Side chain swaps in a minibinder against an XRE family transcriptional regulator

A methionine sits among leucines and alanines on the target, an XRE family transcriptional regulator, in a nonpolar patch with polar and charged neighbours. An 87-residue helical minibinder is modelled against this site. All structures and binding outcomes here are computer predictions, not measurements.

Target sequence: MERIDASRLSLNEVFGVVATAEVGVYRVHCNVADTAGEIYDCEYISRPDDLHGLNPTIRRWLDDHPDYSIVPYTPPADEDIRRLMPSLTARQLRLGLMDAGITSTEVVAAIEKMPTERDRKTTAVEWEYATNFERCHPLITAIGNFLGLTNAQIDLMWRSASQI

Starting binder: SYQIELNKEQYIRILKSKIEEAQKKIEELEELIESGEGGDIEELEEELEIAKAKKKRYEVLLKLTKNNSDMTDEQKAKAFSDLMALD

Backbone model:
Amino acid sequence: MERIDASRLSLNEVFGVVATAEVGVYRVHCNVADTAGEIYDCEYISRPDDLHGLNPTIRRWLDDHPDYSIVPYTPPADEDIRRLMPSLTARQLRLGLMDAGITSTEVVAAIEKMPTERDRKTTAVEWEYATNFERCHPLITAIGNFLGLTNAQIDLMWRSASQI
Amino acid sequence: SYQIELNKEQYIRILKSKIEEAQKKIEELEELIESGEGGDIEELEEELEIAKAKKKRYEVLLKLTKNNSDMTDEQKAKAFSDLMALD
């Protein structure tokens, strides 16, 4: 009793279909019944040549609904990419800023422009004592705002500093 | 190619030109403030601070561009496009 029969899986409803970066591969938002009999909503990754699981049923559903509107692929937001950038040690950040011609006086001035006293005090302590900084740390935003640098320009400095 | 893309050397030339332009503006404003002939002193001092900030920004961008050896061509184009939008 022993083979799992894919015919026991069911596709109850399709709520949406979204293209992925890979041609012919879709993320299908749907309601399914699994082999344990549980019914739930899920995101199913449907590949054109996959013969396993619910995929053949999903591909038939797509064939039967050729007019169904497929949402086009949207690449990851730049902000999500920045969360994946490596952290810098305090040494790397300070040297990277120095190489860009950004002085410690300007960093302190950028901190003093932050909107709340709590943020100013907290960030000043972290500038002096933290051992590592994440790309999305509020200090980095404060420096960018103070100097009028875009996130892409800061990314440039960040990547260069990570090589130190 | 003669595409609209800016390469590193072209970007450096533009940044150096922007720095020189900002420096000339700073010198003109400082002369007007010193002479007292430029009109409203508060407006002139505000313009001077703007010109100084622009010069500093371009100087930072120049160093970032010169120091970066690991950018992809797409990242270079994005950074350059962002610079043109800020001007």
């Amino acid at each position: 009793m022993e083979r799992i029969d894919a015919s026991r899986l069911s596709l109850n409803e399709v709520f949406g279909v979204v293209a992925t970066a890979e041609v012919g591969v879709y993320r299908v938002h749907c309601n399914v019944a699994d082999t344990a009999g549980e019914i739930y909503d899920c995101e199913y990754i449907s590949r054109p040549d996959d013969l396993h699981g619910l995929n053949p049923t999903i591909r038939r559903w797509l064939d039967d609904h050729p007019d169904y509107s497929i949402v086009p692929y949207t690449p990851p937001a730049d902000e999500d990419i920045r969360r994946l950038m490596p952290s810098l040690t305090a040494r790397q950040l300070r040297l990277g800023l120095m190489d860009a011609g950004i002085t410690s006086t300007e960093v302190v001035a950028a901190i003093e422009k932050m909107p709340t006293e709590r943020d100013r005090k907290t960030t000043a302590v972290e500038w002096e004592y933290a051992t590592n900084f994440e790309r999305c740390h509020p200090l980095i935003t404060a420096i960018g705002n103070f100097l009028g640098l875009t996130n892409a320009q800061i990314d440039l400095m960040w990547r260069s500093a990570s090589q130190i | 190619s003669y595409q609209i893309e800016l390469n590193k050397e072209q970007y450096i030339r533009i940044l150096k030109s922007k720095i020189e332009e900002a420096q000339k503006k700073i010198e003109e404003l400082e002369e007007l403030i010193e002479s007292g002939e430029g009109g409203d002193i508060e407006e002139l001092e505000e313009e001077l601070e703007i010109a100084k900030a622009k010069k500093k920004r371009y100087e930072v961008l120049l160093k970032l561009t010169k120091n970066n050896s690991d950018m992809t061509d797409e990242q270079k184009a994005k950074a350059f496009s962002d610079l043109m939008a800020l001007d």

Each step alters the template, meaning the best design so far, and is compared with it. Residues belong to the binder unless marked as the target's.

Step 1. Problem: L83, on helix 3, only grazes target Q153. Tag the prediction for L83N: better, worse or tie. Solution: Better, and this variant becomes the template. N83 also just grazes target Q153, but L64 now packs against that glutamine. A polar side chain may suit this peripheral position better than leucine.

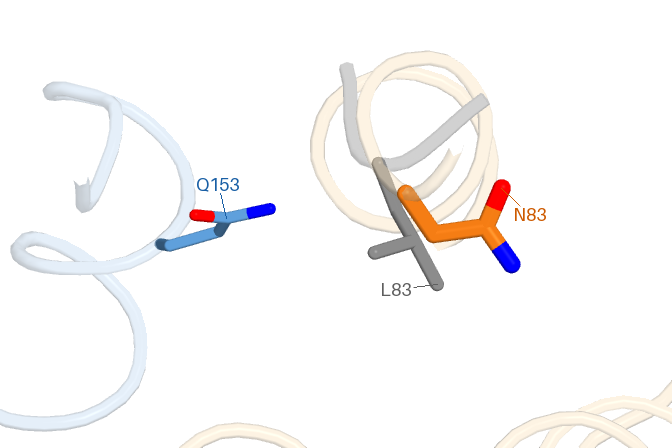
L83N beside target Q153, with the old side chain gray, the new one orange and target residues blue. The close-ups each come from a single predicted structure, whose polar contacts are dashed; the text follows the consensus of the predictions, so the two can differ.

Step 2. Problem: V60, on helix 2, rests against target I102 and L149. Is V60E bad news for predicted binding? Solution: Yes, very bad, and the template stays. No reliable bound arrangement emerges, probably because a charge is costly to bury against two nonpolar side chains.

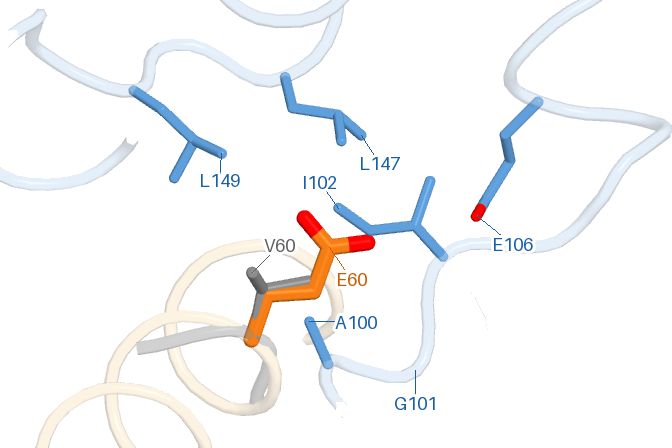
V60E laid onto the template's pose, near target I102 and L149.

Step 3. Problem: R57, on helix 2, lies against target G148, and loop residue N67 hydrogen-bonds to the backbone of target D99. If I introduce R57Q and N67W, does modelled binding go down? Solution: Yes, sharply, so neither is kept. The binder cannot be placed with confidence. Either the lost charge or the bulky tryptophan could be responsible.

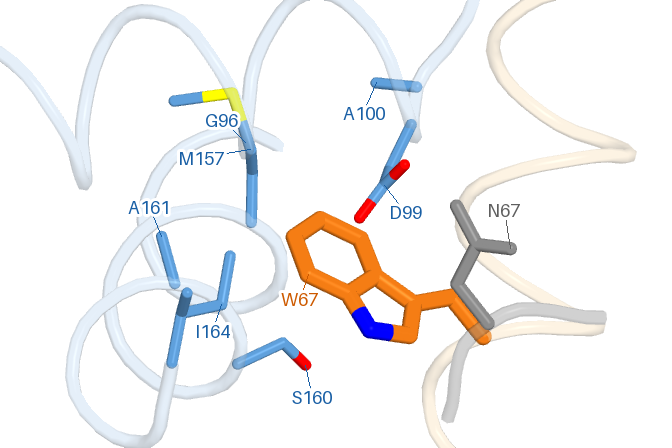
N67W with target D99, A100, M157 and S160.

Step 4. Problem: L64, on helix 2, contacts target A100, Q153 and M157, while loop residue N68 meets target L156. Is L64E with N68K predicted to strengthen binding? Solution: No, it probably weakens it greatly, and the template stands. No convincing complex forms. Glutamate in the nonpolar patch is the likelier cause, though the lysine may contribute.

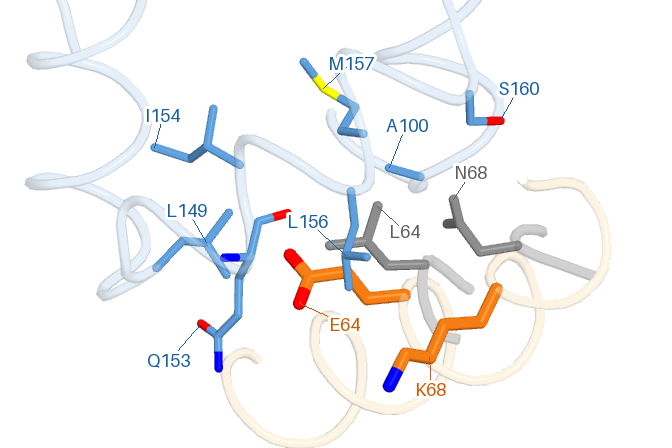
L64E and N68K laid onto the template's pose, near target A100, L156 and M157.

Step 5. Problem: R57 touches target G148, loop residue D70 has no stable contact, and A79 on helix 3 brushes target A152, Q153 and L156. Tag the prediction for R57K, D70G and A79F together: better, worse or tie. Solution: Far better, and all three enter the template. K57 still meets target G148, G70 skims target R159 and Q163, and F79 packs against the residues alanine hardly reached. L64 shifts from target Q153 to L156. The backbones of N67 and S69 bond to target S160, while N67 releases target D99. Plausibly the ring fills a gap and glycine lets the loop settle, but no swap is tested alone.

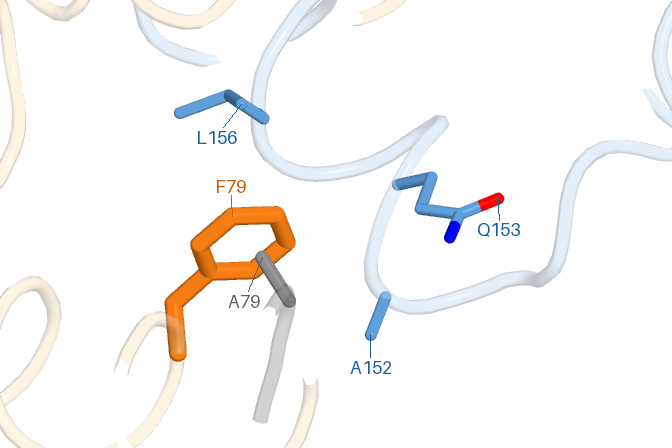
A79F with target A152, Q153 and L156.

Step 6. Problem: T65 on helix 2 grazes target L156, G70 skims target R159 and Q163, and Q75 on helix 3 leans on target R159. May I ask whether T65L, G70S and Q75Y are bad news for predicted binding? Solution: Yes, very bad, and none is kept. Y75 meets target D155 and hydrogen-bonds to target R159, but L65 and S70 make no lasting contact. The loop's bonds to target S160 disappear, perhaps because its shape depends on glycine.

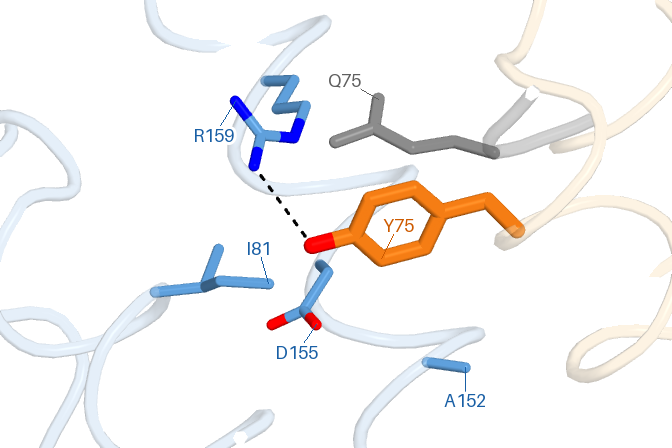
Q75Y near target D155 and R159, with the old binder laid onto the new pose.

Step 7. Problem: K57 contacts target G148, L61 on helix 2 sits against target L149 and Q153, and N68 brushes target L156. With K57N, L61Y and N68L, does computed binding go down? Solution: Yes, steeply, leaving the template unchanged. There is no trustworthy pose to interpret. Tyrosine may crowd the helix face, but the three effects cannot be separated.

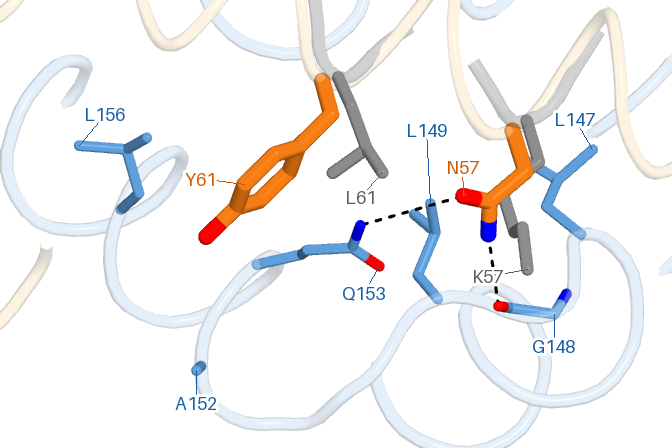
K57N and L61Y with target G148, L149 and Q153.

Step 8. Problem: K57 rests on G148 in a target loop. Is K57Y alone expected to strengthen binding? Solution: No, it probably weakens it considerably, so lysine stays. Y57 packs against target G148 and L149 and hydrogen-bonds to target Q153, while L61 loses target L149. The ring may displace a well-placed leucine, which its added contacts fail to make up for.

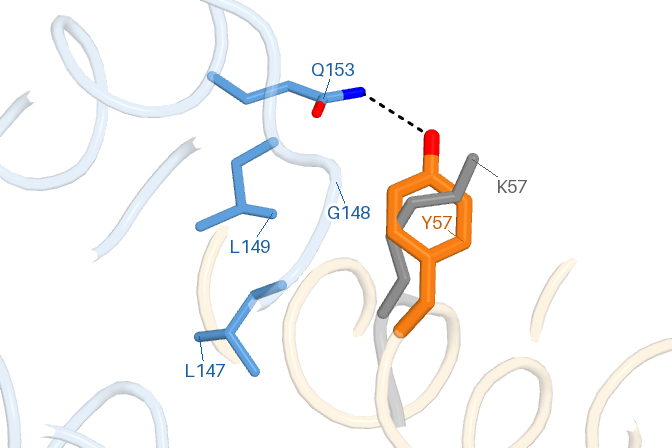
K57Y with target G148, L149 and Q153.

Step 9. Problem: Q75 lies along target R159. Tag the prediction for Q75E: better, worse or tie. Solution: Roughly a tie, and the template keeps glutamine. E75 retains the packing and adds a salt bridge to target R159, while N83 loses a hydrogen bond to target Q153. An exposed ion pair may barely repay the cost of shedding water.

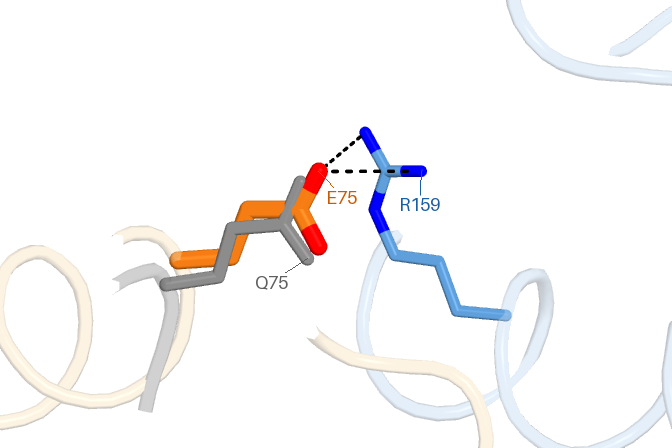
Q75E with target R159.

Step 10. Problem: L64 nestles against target A100, L156 and M157. Is L64I bad news for modelled binding? Solution: No, neither good nor bad, and leucine stays. I64 touches the same residues, although N83 loses its bond to target Q153. A nonpolar side chain of equal size apparently serves about as well.

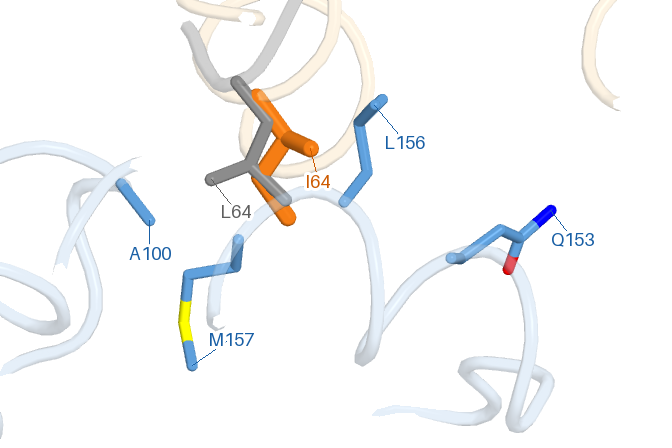
L64I with target A100, L156 and M157.

Step 11. Problem: Y11 on helix 1 grazes target Q153, K57 meets target G148, and loop residue S69 bonds backbone to backbone with target S160. If I introduce Y11H, K57W and S69Y, does predicted binding go down? Solution: Yes, it drops a long way, and all three are discarded. The binder finds no dependable placement. Tryptophan is a reasonable suspect, given how tyrosine fares at 57.

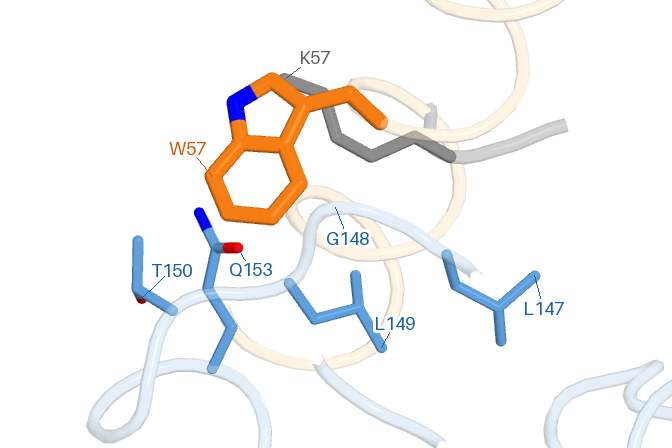
K57W laid onto the template's pose, near target G148, L149 and Q153.

Step 12. Problem: S69 holds the backbone of target S160, and G70 lightly touches target R159 and Q163. Is S69P with G70N predicted to strengthen binding? Solution: No, it probably weakens it greatly, and the template stands. Neither new residue keeps a stable contact, and N67 swings from target S160 back to D99. Proline lacks a backbone NH and asparagine is less flexible than glycine, so either could reshape the loop.

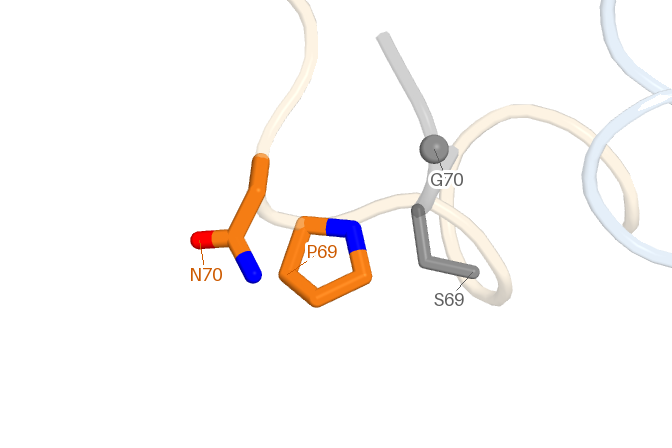
S69P and G70N, with the old binder laid onto the new pose and no target residue near enough to draw.

Step 13. Problem: L64 covers target A100, L156 and M157. Tag the prediction for L64R: better, worse or tie. Solution: Far worse, so leucine remains. No credible docking results. Taken with the glutamate and isoleucine variants, this suggests that the patch accepts hydrocarbon and rejects charge of either sign.

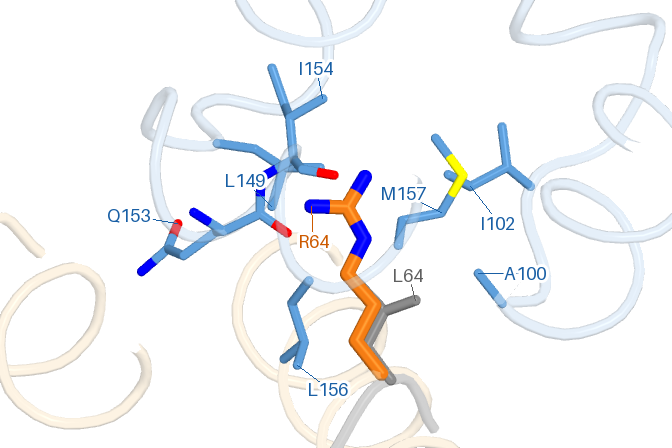
L64R laid onto the template's pose, near target A100, L156 and M157.

Step 14. Problem: K56, on helix 2, hydrogen-bonds to the backbone of target G101 and both packs and forms a salt bridge with target E106. N68 brushes target L156. Are K56R and N68M bad news for computed binding? Solution: No, they are good news, and both join the template. R56 keeps the hydrogen bond and salt bridge, and M68 still only brushes target L156. K78 gains a salt bridge to target D78, while N67 and N83 lose their bonds to target S160 and Q153. These mixed changes do not clearly explain the gain.

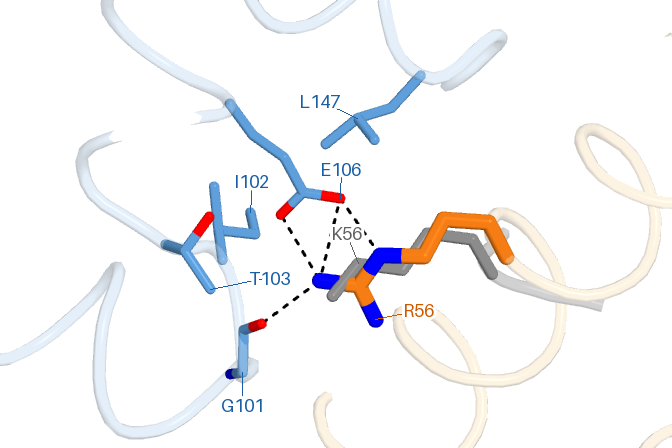
K56R with target G101 and E106.

Step 15. Problem: R56 engages target G101 and E106, L64 covers target A100, L156 and M157, and N83 skims target T150, A152 and Q153. With R56K, L64I and N83F, does predicted binding go down? Solution: Yes, heavily, and the template is retained. K56 and I64 keep the same partners, F83 has no stable contact, and the loop even gains bonds to target S160. The contacts leave the drop unexplained, though an exposed ring at 83 or the loss of arginine may contribute.

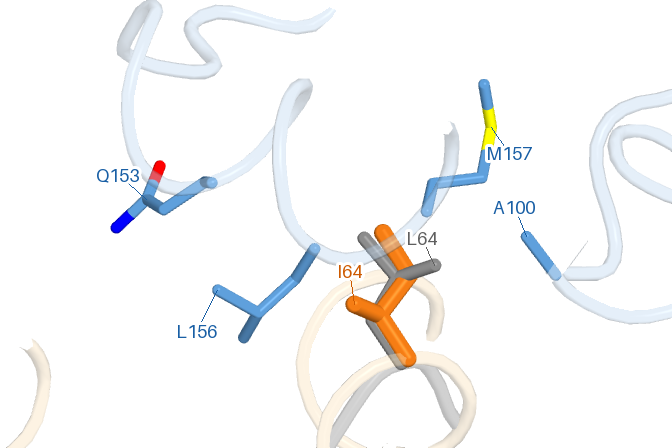
L64I with target A100, Q153, L156 and M157.

The best design overall is the step 14 variant, predicted to bind far better than the start. It carries K56R, R57K, N68M, D70G, A79F and L83N.

Final binder: SYQIELNKEQYIRILKSKIEEAQKKIEELEELIESGEGGDIEELEEELEIAKAKKRKYEVLLKLTKNMSGMTDEQKAKFFSDNMALD

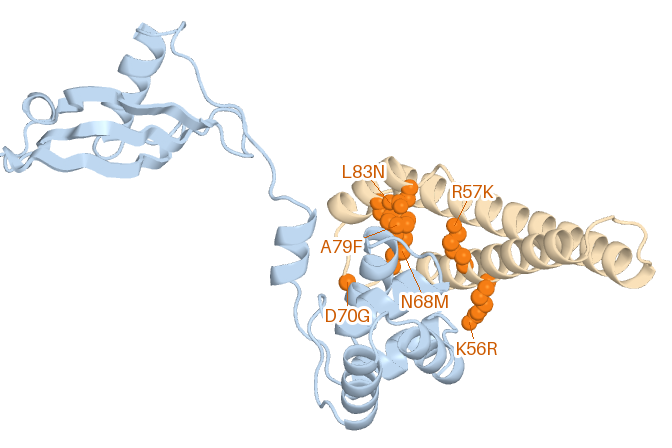
The final complex, with the target pale blue, the binder pale orange and side chains that differ from the start as orange spheres.

The predictions favor a nonpolar centre: V60 against target I102, L61 against target Q153, leucine or isoleucine at 64 against target A100, L156 and M157, and F79 over target A152, Q153 and L156. Around it they favor positive side chains, with R56 at target E106, K57 at target G148 and K78 at target D78. M71 and Q75 rest on target R159, and asparagine is preferred to leucine at 83. A loop with S69 and G70 appears to suit backbone bonding to target S160. Support for R56, K57, M68, G70 and F79 over the starting residues comes only from combined swaps.

The predictions argue against charge at 60 or 64, an aromatic ring at 57 and, less certainly, swaps that restrict the loop at 69 and 70.